Interviewer: How does an antibody grip a surface that mixes hydrophobic strand residues, exposed loop backbone and scattered charges? That is the problem at this site on the PKD domain of human dyslexia-associated protein KIAA0319.

The target is: RARAGGRHVLVLPNNSITLDGSRSTDDQRIVSYLWIRDGQSPAAGDVIDGSDHSVALQLTNLVEGVYTFHLRVTDSQGASDTDTATVEVQPD

The starting Fv is: VH: QVQLVQSGAEVKKPGASVKVSCKAFGYTFTDYIMHWVRQAPGQGLEWVGWIMPLKGTTRYAQKFQGRVTMTRDTSISTAYMELSRLRSDDTAVYYCARGLSSSRGYYFGYWGQGTMVTVSS VL: DIQMTQSPSSVSASVGDRVTIACQASQSIGNYLNWYQQRPGKAPQLLIYKASKLQSGVPSRFSGSGSGTDFTLTINSLQPEDFATYYCQQSYKGPLTFGGGTKLEIK

The predicted pose of the binder on its target:
Amino acid sequence: RARAGGRHVLVLPNNSITLDGSRSTDDQRIVSYLWIRDGQSPAAGDVIDGSDHSVALQLTNLVEGVYTFHLRVTDSQGASDTDTATVEVQPD
Amino acid sequence: QVQLVQSGAEVKKPGASVKVSCKAFGYTFTDYIMHWVRQAPGQGLEWVGWIMPLKGTTRYAQKFQGRVTMTRDTSISTAYMELSRLRSDDTAVYYCARGLSSSRGYYFGYWGQGTMVTVSS
Amino acid sequence: DIQMTQSPSSVSASVGDRVTIACQASQSIGNYLNWYQQRPGKAPQLLIYKASKLQSGVPSRFSGSGSGTDFTLTINSLQPEDFATYYCQQSYKGPLTFGGGTKLEIK
Repeated sequence: RARAGGRHVLVLPNNSITLDGSRSTDDQRIVSYLWIRDGQSPAAGDVIDGSDHSVALQLTNLVEGVYTFHLRVTDSQGASDTDTATVEVQPD
Repeated sequence: QVQLVQSGAEVKKPGASVKVSCKAFGYTFTDYIMHWVRQAPGQGLEWVGWIMPLKGTTRYAQKFQGRVTMTRDTSISTAYMELSRLRSDDTAVYYCARGLSSSRGYYFGYWGQGTMVTVSS
Repeated sequence: DIQMTQSPSSVSASVGDRVTIACQASQSIGNYLNWYQQRPGKAPQLLIYKASKLQSGVPSRFSGSGSGTDFTLTINSLQPEDFATYYCQQSYKGPLTFGGGTKLEIK
């Protein structure tokens, strides 16, 4: 079962966050994590290299707007599940 | 070996519609945003819009709003762009382009071969 | 919308030359600027993303620089395969927009 961590709020100039997928569960071993940026997210904003393939997604340089990420987890038998997290970035 | 293969050239009359397909190979289709970009003969590149195959959600450039519909069929890993009420200035090569990665969807990392759409009376 | 202006619109050069192409954004876009190469009759190909990062497989004679509103693409020691049209594109804010292109022609 994917668990992406739900809804988050940042207020600029705070523009970095880690989204934590470690609460994801499966009766089989989870062997991969993939974070997919929703197209409605702001185009700007950085993903630290490789973190979109790890349990923890590291985001920096976020701009005002609402970022949406979909977490896909895959178990050792190839079954997958998806959950969604959001980061709302508010102006100062 | 990411590959995007588009449908063949089309010739249309003004007022007609065209639907271009883009079949994806070598990756999980639902993990990446698909963009459509066009290029009129001798001209530059123009973004038409995107579809997110995971959810079927879309965003279109304002110029095309109301005339373009982007869809997908996830069972065959194929994205579609339909443009209606064609006019002669819609004559262009239409490209599909995939985002560079699942988290870097606005960098056009992989492109289809292009589909020429000619609108003439 | 963010307008992207490229200059020059065309340039003639010889194999071995160094060429610099400019791209200017109508507002600050940080480093969210990408460069594409389009050879005649072919689809565009990503060269550089985030102003200065080379895409996999791109020769080191290509480099990008700049931030904010002013960006450059530099090609050192031109090769025959580099004669193409180059486009910048901002990836800061939708709608995504391209520069008008710079055609690099053989002298």

Designer: It has to match each patch in shape and chemistry. All structures and binding outcomes here are computed, and none is measured. Numbering runs sequentially along each chain rather than by an antibody scheme. Binder residues carry VH or VL, and unprefixed residues are the target's. Each step starts from the parent, the best design so far.

Interviewer: The first step is VH L54Q/R59T/Y106H. VH L54 rests against H70, VH R59 grazes Q40, and VH Y106 hydrogen-bonds to the G39 and S41 backbone while touching A43. What happens?

Designer: The predicted effect is strongly negative, so the parent stays. VH Q54 trades H70 for a hydrogen bond to R72, VH T59 remains marginal, and VH H106 loses the S41 bond. Losing the leucine's packing may matter, though no edit is isolated.

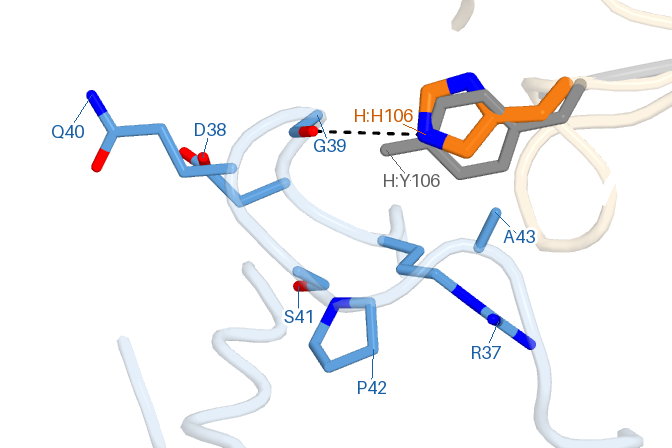
VH Y106H near target residues R37 to A43, with the old side chain gray, the new one orange and the target blue. Here and below, any dashes link polar atoms that lie close in one sampled model; a bond that most other predictions lack is treated as absent in the text.

Interviewer: What about VH T30W/I33Y/S102W? VH T30 hydrogen-bonds to R72, VH I33 touches G39, and VH S102 contacts I36 and bonds to the W35 and R37 backbone.

Designer: This is predicted to destabilize the complex greatly and is dropped. The pose is too uncertain to assign new contacts. Three bulkier side chains may simply overcrowd the interface.

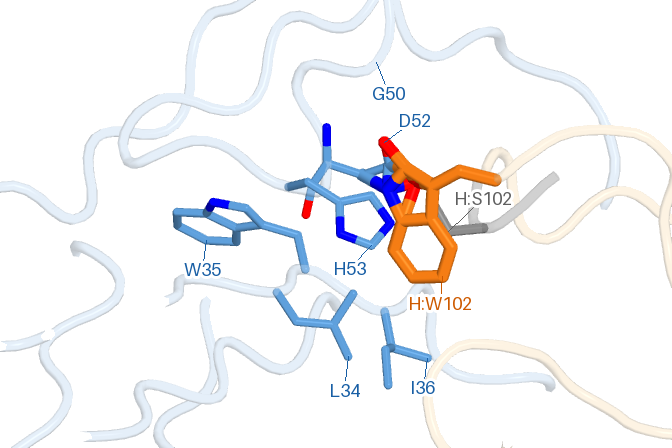
VH S102W near L34, W35, I36 and D52, with the old binder overlaid on the new pose.

Interviewer: Next is VH K55L with VL G94W. VH K55 lies against H70, and VL G94 has no stable contact.

Designer: The pair is computed to be favorable and becomes the parent. VL W94, in CDR-L3, lies against A43 and hydrogen-bonds to the S41 backbone. VH L55 only brushes D38 and H70, while VH I33 and VH Y106 let go of G39. The tryptophan's hold on the loop is the likelier source of the gain.

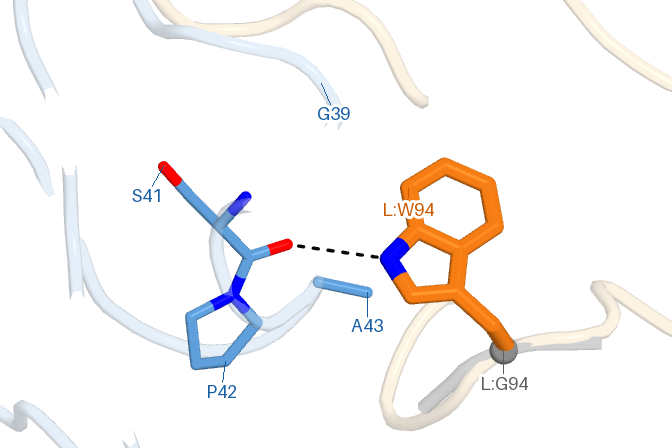
VL G94W near G39, S41, P42 and A43.

Interviewer: And VH S102P/Y106N with VL K93Q? VH S102 meets W35, I36 and R37, VH Y106 now touches R37 and A43, and VL K93 skims A43.

Designer: They are predicted to boost binding slightly, and all carry forward. VH P102, in CDR-H3, keeps the backbone bond with R37 and nestles against L34 and I36. VH N106 bonds to the A43 backbone, and VL Q93 stays peripheral. Proline's compact nonpolar ring plausibly suits this hydrophobic strand.

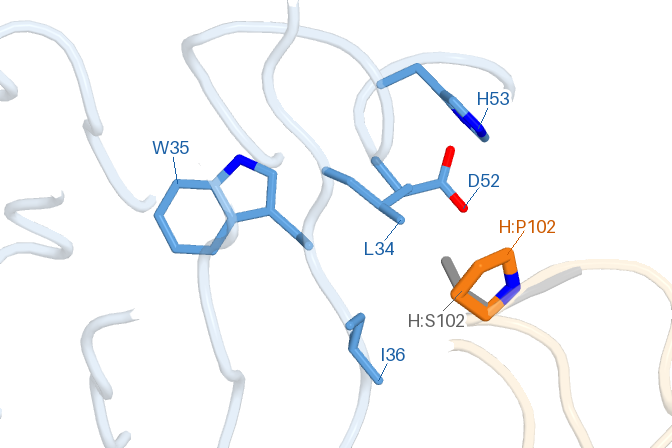
VH S102P near L34, W35 and I36.

Interviewer: Take VH S101K/P102Y with VL Y32H. VH S101 hydrogen-bonds to D52, VH P102 holds that strand, and VL Y32 covers A44 to D46, bonding to G45 and D46.

Designer: The combination is computed to be highly unfavorable and is set aside. VH K101 hardly reaches D52 or H53. VH Y102 touches I36 and R37 without the backbone bond, and VL H32 retains only A44. Hydrogen bonds disappear at all three positions, so the cost is probably shared.

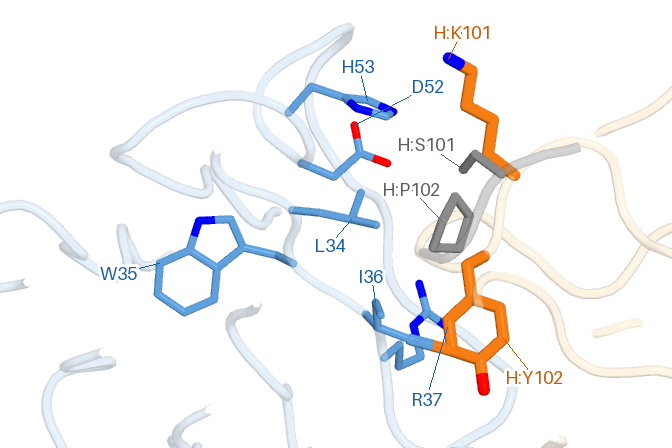
VH S101K/P102Y near L34 to R37, D52 and H53.

Interviewer: How does VH M52F/R104Q fare? VH M52 sits against D38, and VH R104 forms a salt bridge with D49.

Designer: Predicted binding is about unchanged, and the parent stays. VH F52 spreads across I36, D38 and H70, while VH Q104 touches V47 and bonds to its backbone. These gains may offset the loss of the salt bridge and of packing at L34.

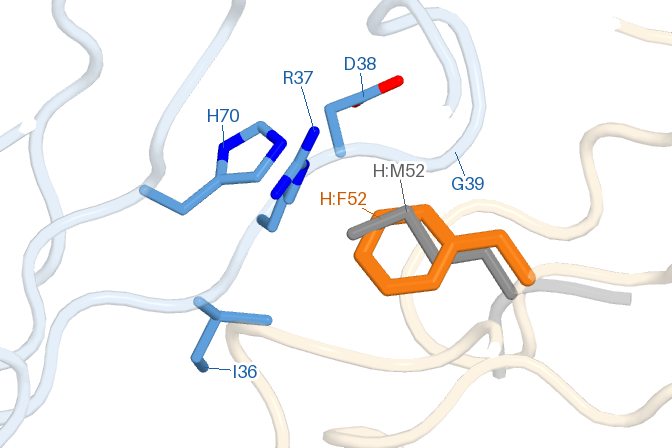
VH M52F near I36, D38 and H70.

Interviewer: Then comes VH L55K with VL W94I. VH L55 brushes D38 and H70, and VL W94 engages S41 and A43.

Designer: That is predicted to diminish binding and is not kept. VH K55 gains a salt bridge with D38 and contacts H70, but VL I94 makes no lasting contact. A loss despite the added salt bridge suggests that the aromatic ring matters more.

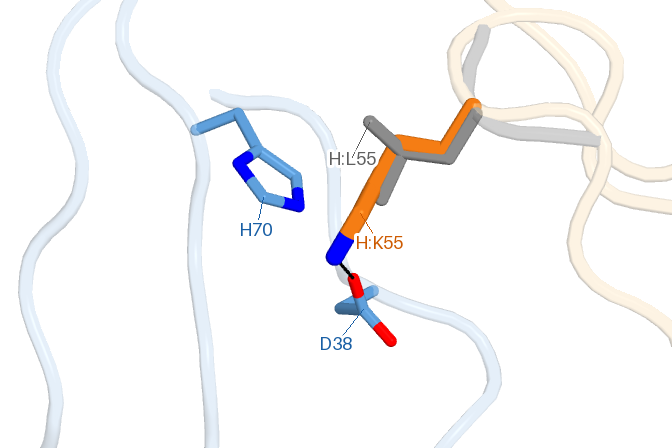
VH L55K near D38 and H70.

Interviewer: What about VH G99N with VL G30R? Neither glycine touches the target consistently.

Designer: The predicted effect is slightly positive, making this the parent. VL R30, in CDR-L1, hydrogen-bonds to the N61 backbone. VH N99 has no steady contact, but VH R104 now bonds to R37, touches V47 and pairs with D52. Either the new arginine's reach or a subtle adjustment of CDR-H3 could be responsible.

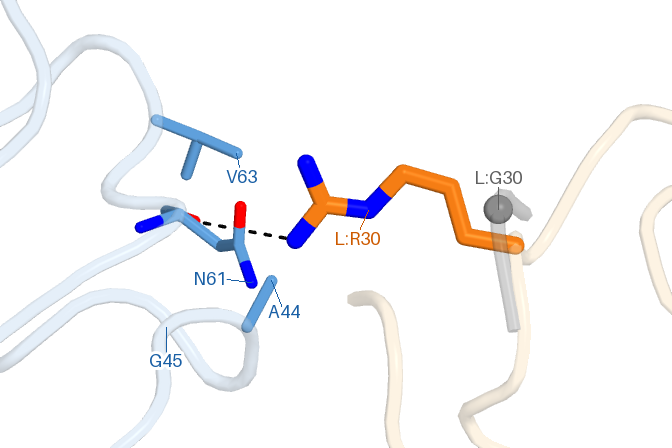
VL G30R near A44, G45, N61 and V63.

Interviewer: Consider VH L55D/R104Q with VL W94G. VH L55 lies near D38 and H70, VH R104 has the contacts just described, and VL W94 holds S41 and A43.

Designer: These edits are predicted to destabilize the complex severely and are discarded. VH D55 puts negative charge beside D38, VH Q104 holds V47 without a salt bridge, and VL G94 loses the loop. The glutamine appears in an earlier neutral step, so repulsion and the missing ring are likelier causes.

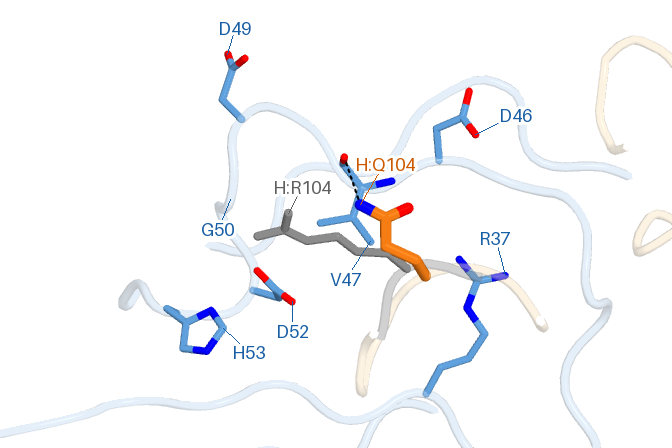
VH R104Q near R37, V47, D49 and D52.

Interviewer: And VH M52F with VL Q93K? The methionine contacts D38, and the glutamine grazes A43.

Designer: The computed effect is roughly neutral, leaving the parent in place. VH F52 again adds I36 and H70, while VH D31 and VH P102 lose L34, apparently an even trade. VL K93 is as peripheral as the glutamine.

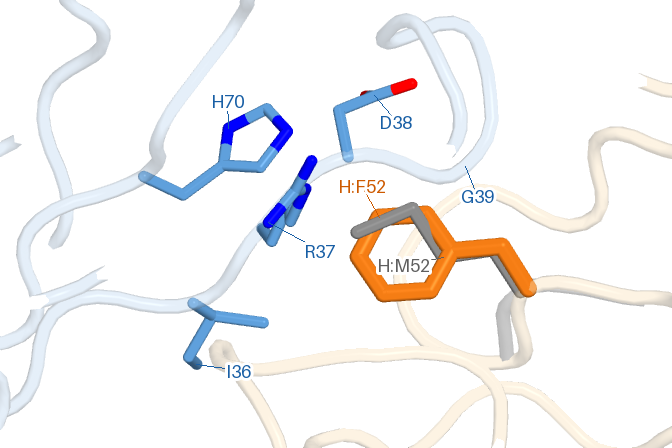
VH M52F near I36 to G39 and H70.

Interviewer: Suppose VH M52F comes with VL W94Y, replacing the residues on D38 and on S41 and A43.

Designer: Predicted binding hardly moves, so the parent remains. VH F52 behaves as before. VL Y94 keeps the A43 contact without the S41 bond, suggesting that aromatic packing counts for more here than that hydrogen bond.

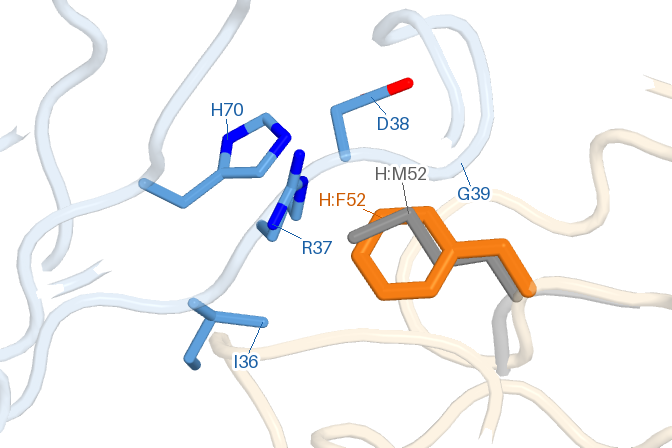
VH M52F beside I36, R37, D38 and H70.

Interviewer: Next is VH S103K with VL Q93M. VH S103 hydrogen-bonds to D52 and, through its backbone, to R37. VL Q93 skims A43.

Designer: This is computed to be about equal to the parent, which stays. VH K103 stretches along W35, V47 and L57, and VL K53 gains a salt bridge with D49. That may compensate for VH K103 and VH R104 no longer bonding to R37 and D52. VL M93 scarcely touches A43.

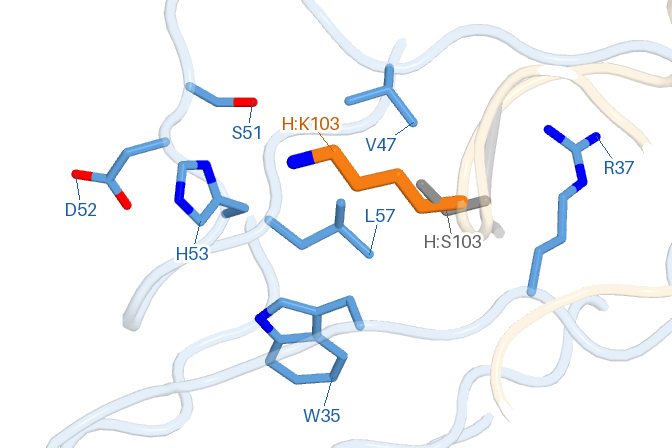
VH S103K near W35, R37, V47, D52 and L57.

Interviewer: What of VH P102D/S103K? The proline meets L34, I36 and R37, and the serine R37 and D52.

Designer: The predicted effect is negative, and neither edit is kept. VH D102 bonds to the R37 backbone but leaves L34 and I36. VH K103 touches V47 and D49, and VH R104 loses its contacts. Since the lysine is tolerated in the previous step, aspartate beside a hydrophobic patch is the likelier problem.

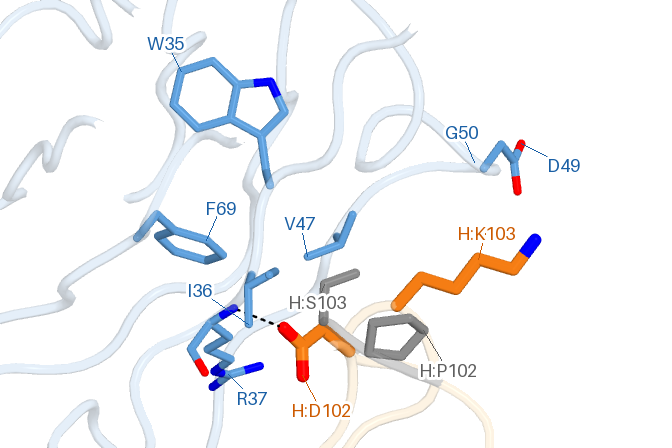
VH P102D/S103K near I36, R37, V47 and D49, with the old binder overlaid on the new pose.

Interviewer: How about VH P102Y with VL W94T? The proline lies along L34, I36 and R37, and the tryptophan on S41 and A43.

Designer: The pair is predicted to diminish binding sharply, so the parent stands. VH Y102 keeps the R37 backbone bond, touches L34, W35 and D52, and bonds to H53. However, VH R104 loses R37 and V47, and VL T94 has no stable contact. The missing ring and a disturbed CDR-H3 may both contribute.

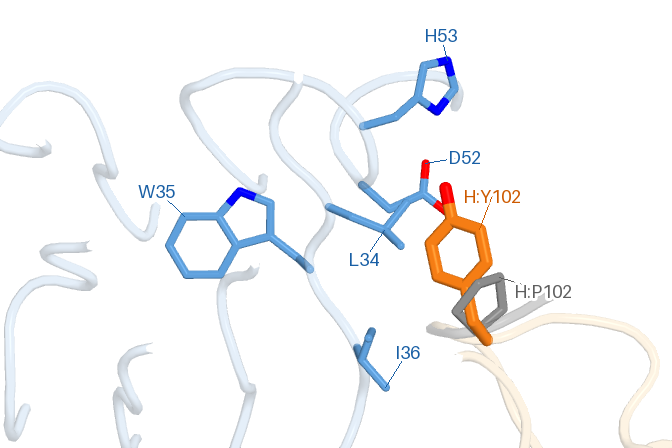
VH P102Y near L34, W35, D52 and H53.

Interviewer: And VH M52K/L54E, in CDR-H2? VH M52 rests on D38, and VH L54 on H70.

Designer: It is computed to be very unfavorable and is dropped. VH K52 only grazes I36, R37 and H70, VH E54 has no steady partner, and packing at L34 and Q40 is lost. Charged side chains seem poor substitutes for nonpolar ones here, perhaps because they shed water without forming salt bridges.

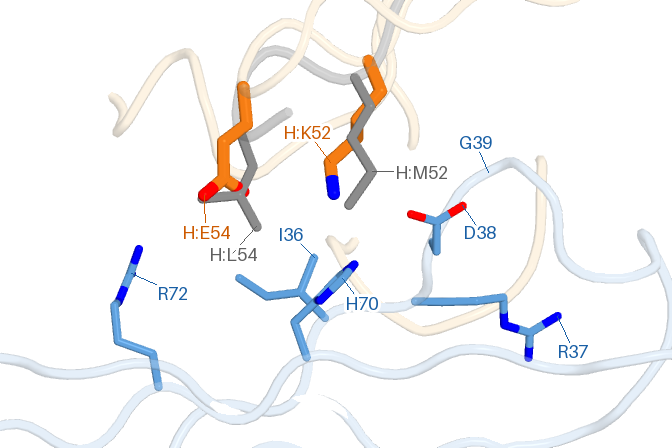
VH M52K/L54E near I36, D38, H70 and R72.

Interviewer: Which design ranks best overall?

Designer: The one carrying VH K55L/G99N/S102P/Y106N and VL G30R/K93Q/G94W. Together these edits are predicted to stabilize the complex greatly relative to the start, and the interface is modelled with confidence.

Its sequence is: VH: QVQLVQSGAEVKKPGASVKVSCKAFGYTFTDYIMHWVRQAPGQGLEWVGWIMPLLGTTRYAQKFQGRVTMTRDTSISTAYMELSRLRSDDTAVYYCARNLSPSRGNYFGYWGQGTMVTVSS VL: DIQMTQSPSSVSASVGDRVTIACQASQSIRNYLNWYQQRPGKAPQLLIYKASKLQSGVPSRFSGSGSGTDFTLTINSLQPEDFATYYCQQSYQWPLTFGGGTKLEIK

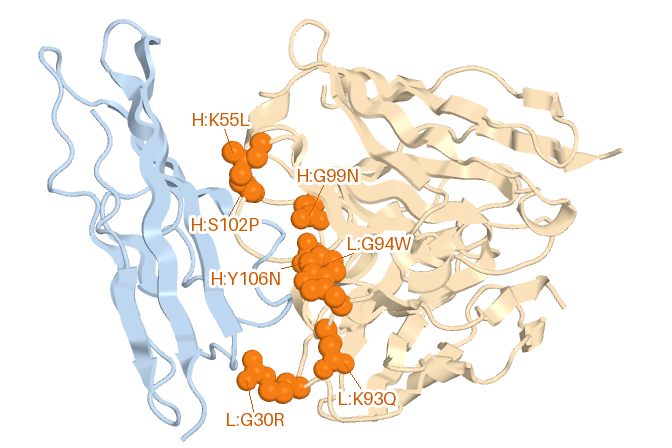
The final complex, with the target pale blue, the binder pale orange and side chains that differ from the start as orange spheres.

Interviewer: So what does this target want from a binder?

Designer: The predictions favor an aromatic ring at VL 94 against A43, a compact proline at VH 102 against L34 and I36, and nonpolar side chains at VH 52 and VH 54 near D38 and H70. VL R30 may add a little by reaching the N61 backbone.

The best model also holds the loop around A44 with VL Y32 and VL Y92, and G39 and Q40 with VH W50. Its salt bridges join VH D31 to R72, VL K50 to D46 and VH R104 to D52, though the first two go untested. VL 93 tolerates variety, and VH 103 and VH 104 show some latitude.

The predictions disfavor small or aliphatic residues at VL 94, bulky or acidic ones at VH 102, charges at VH 52 and VH 54, and an acid beside D38. Because every step combines edits, these preferences remain inferences.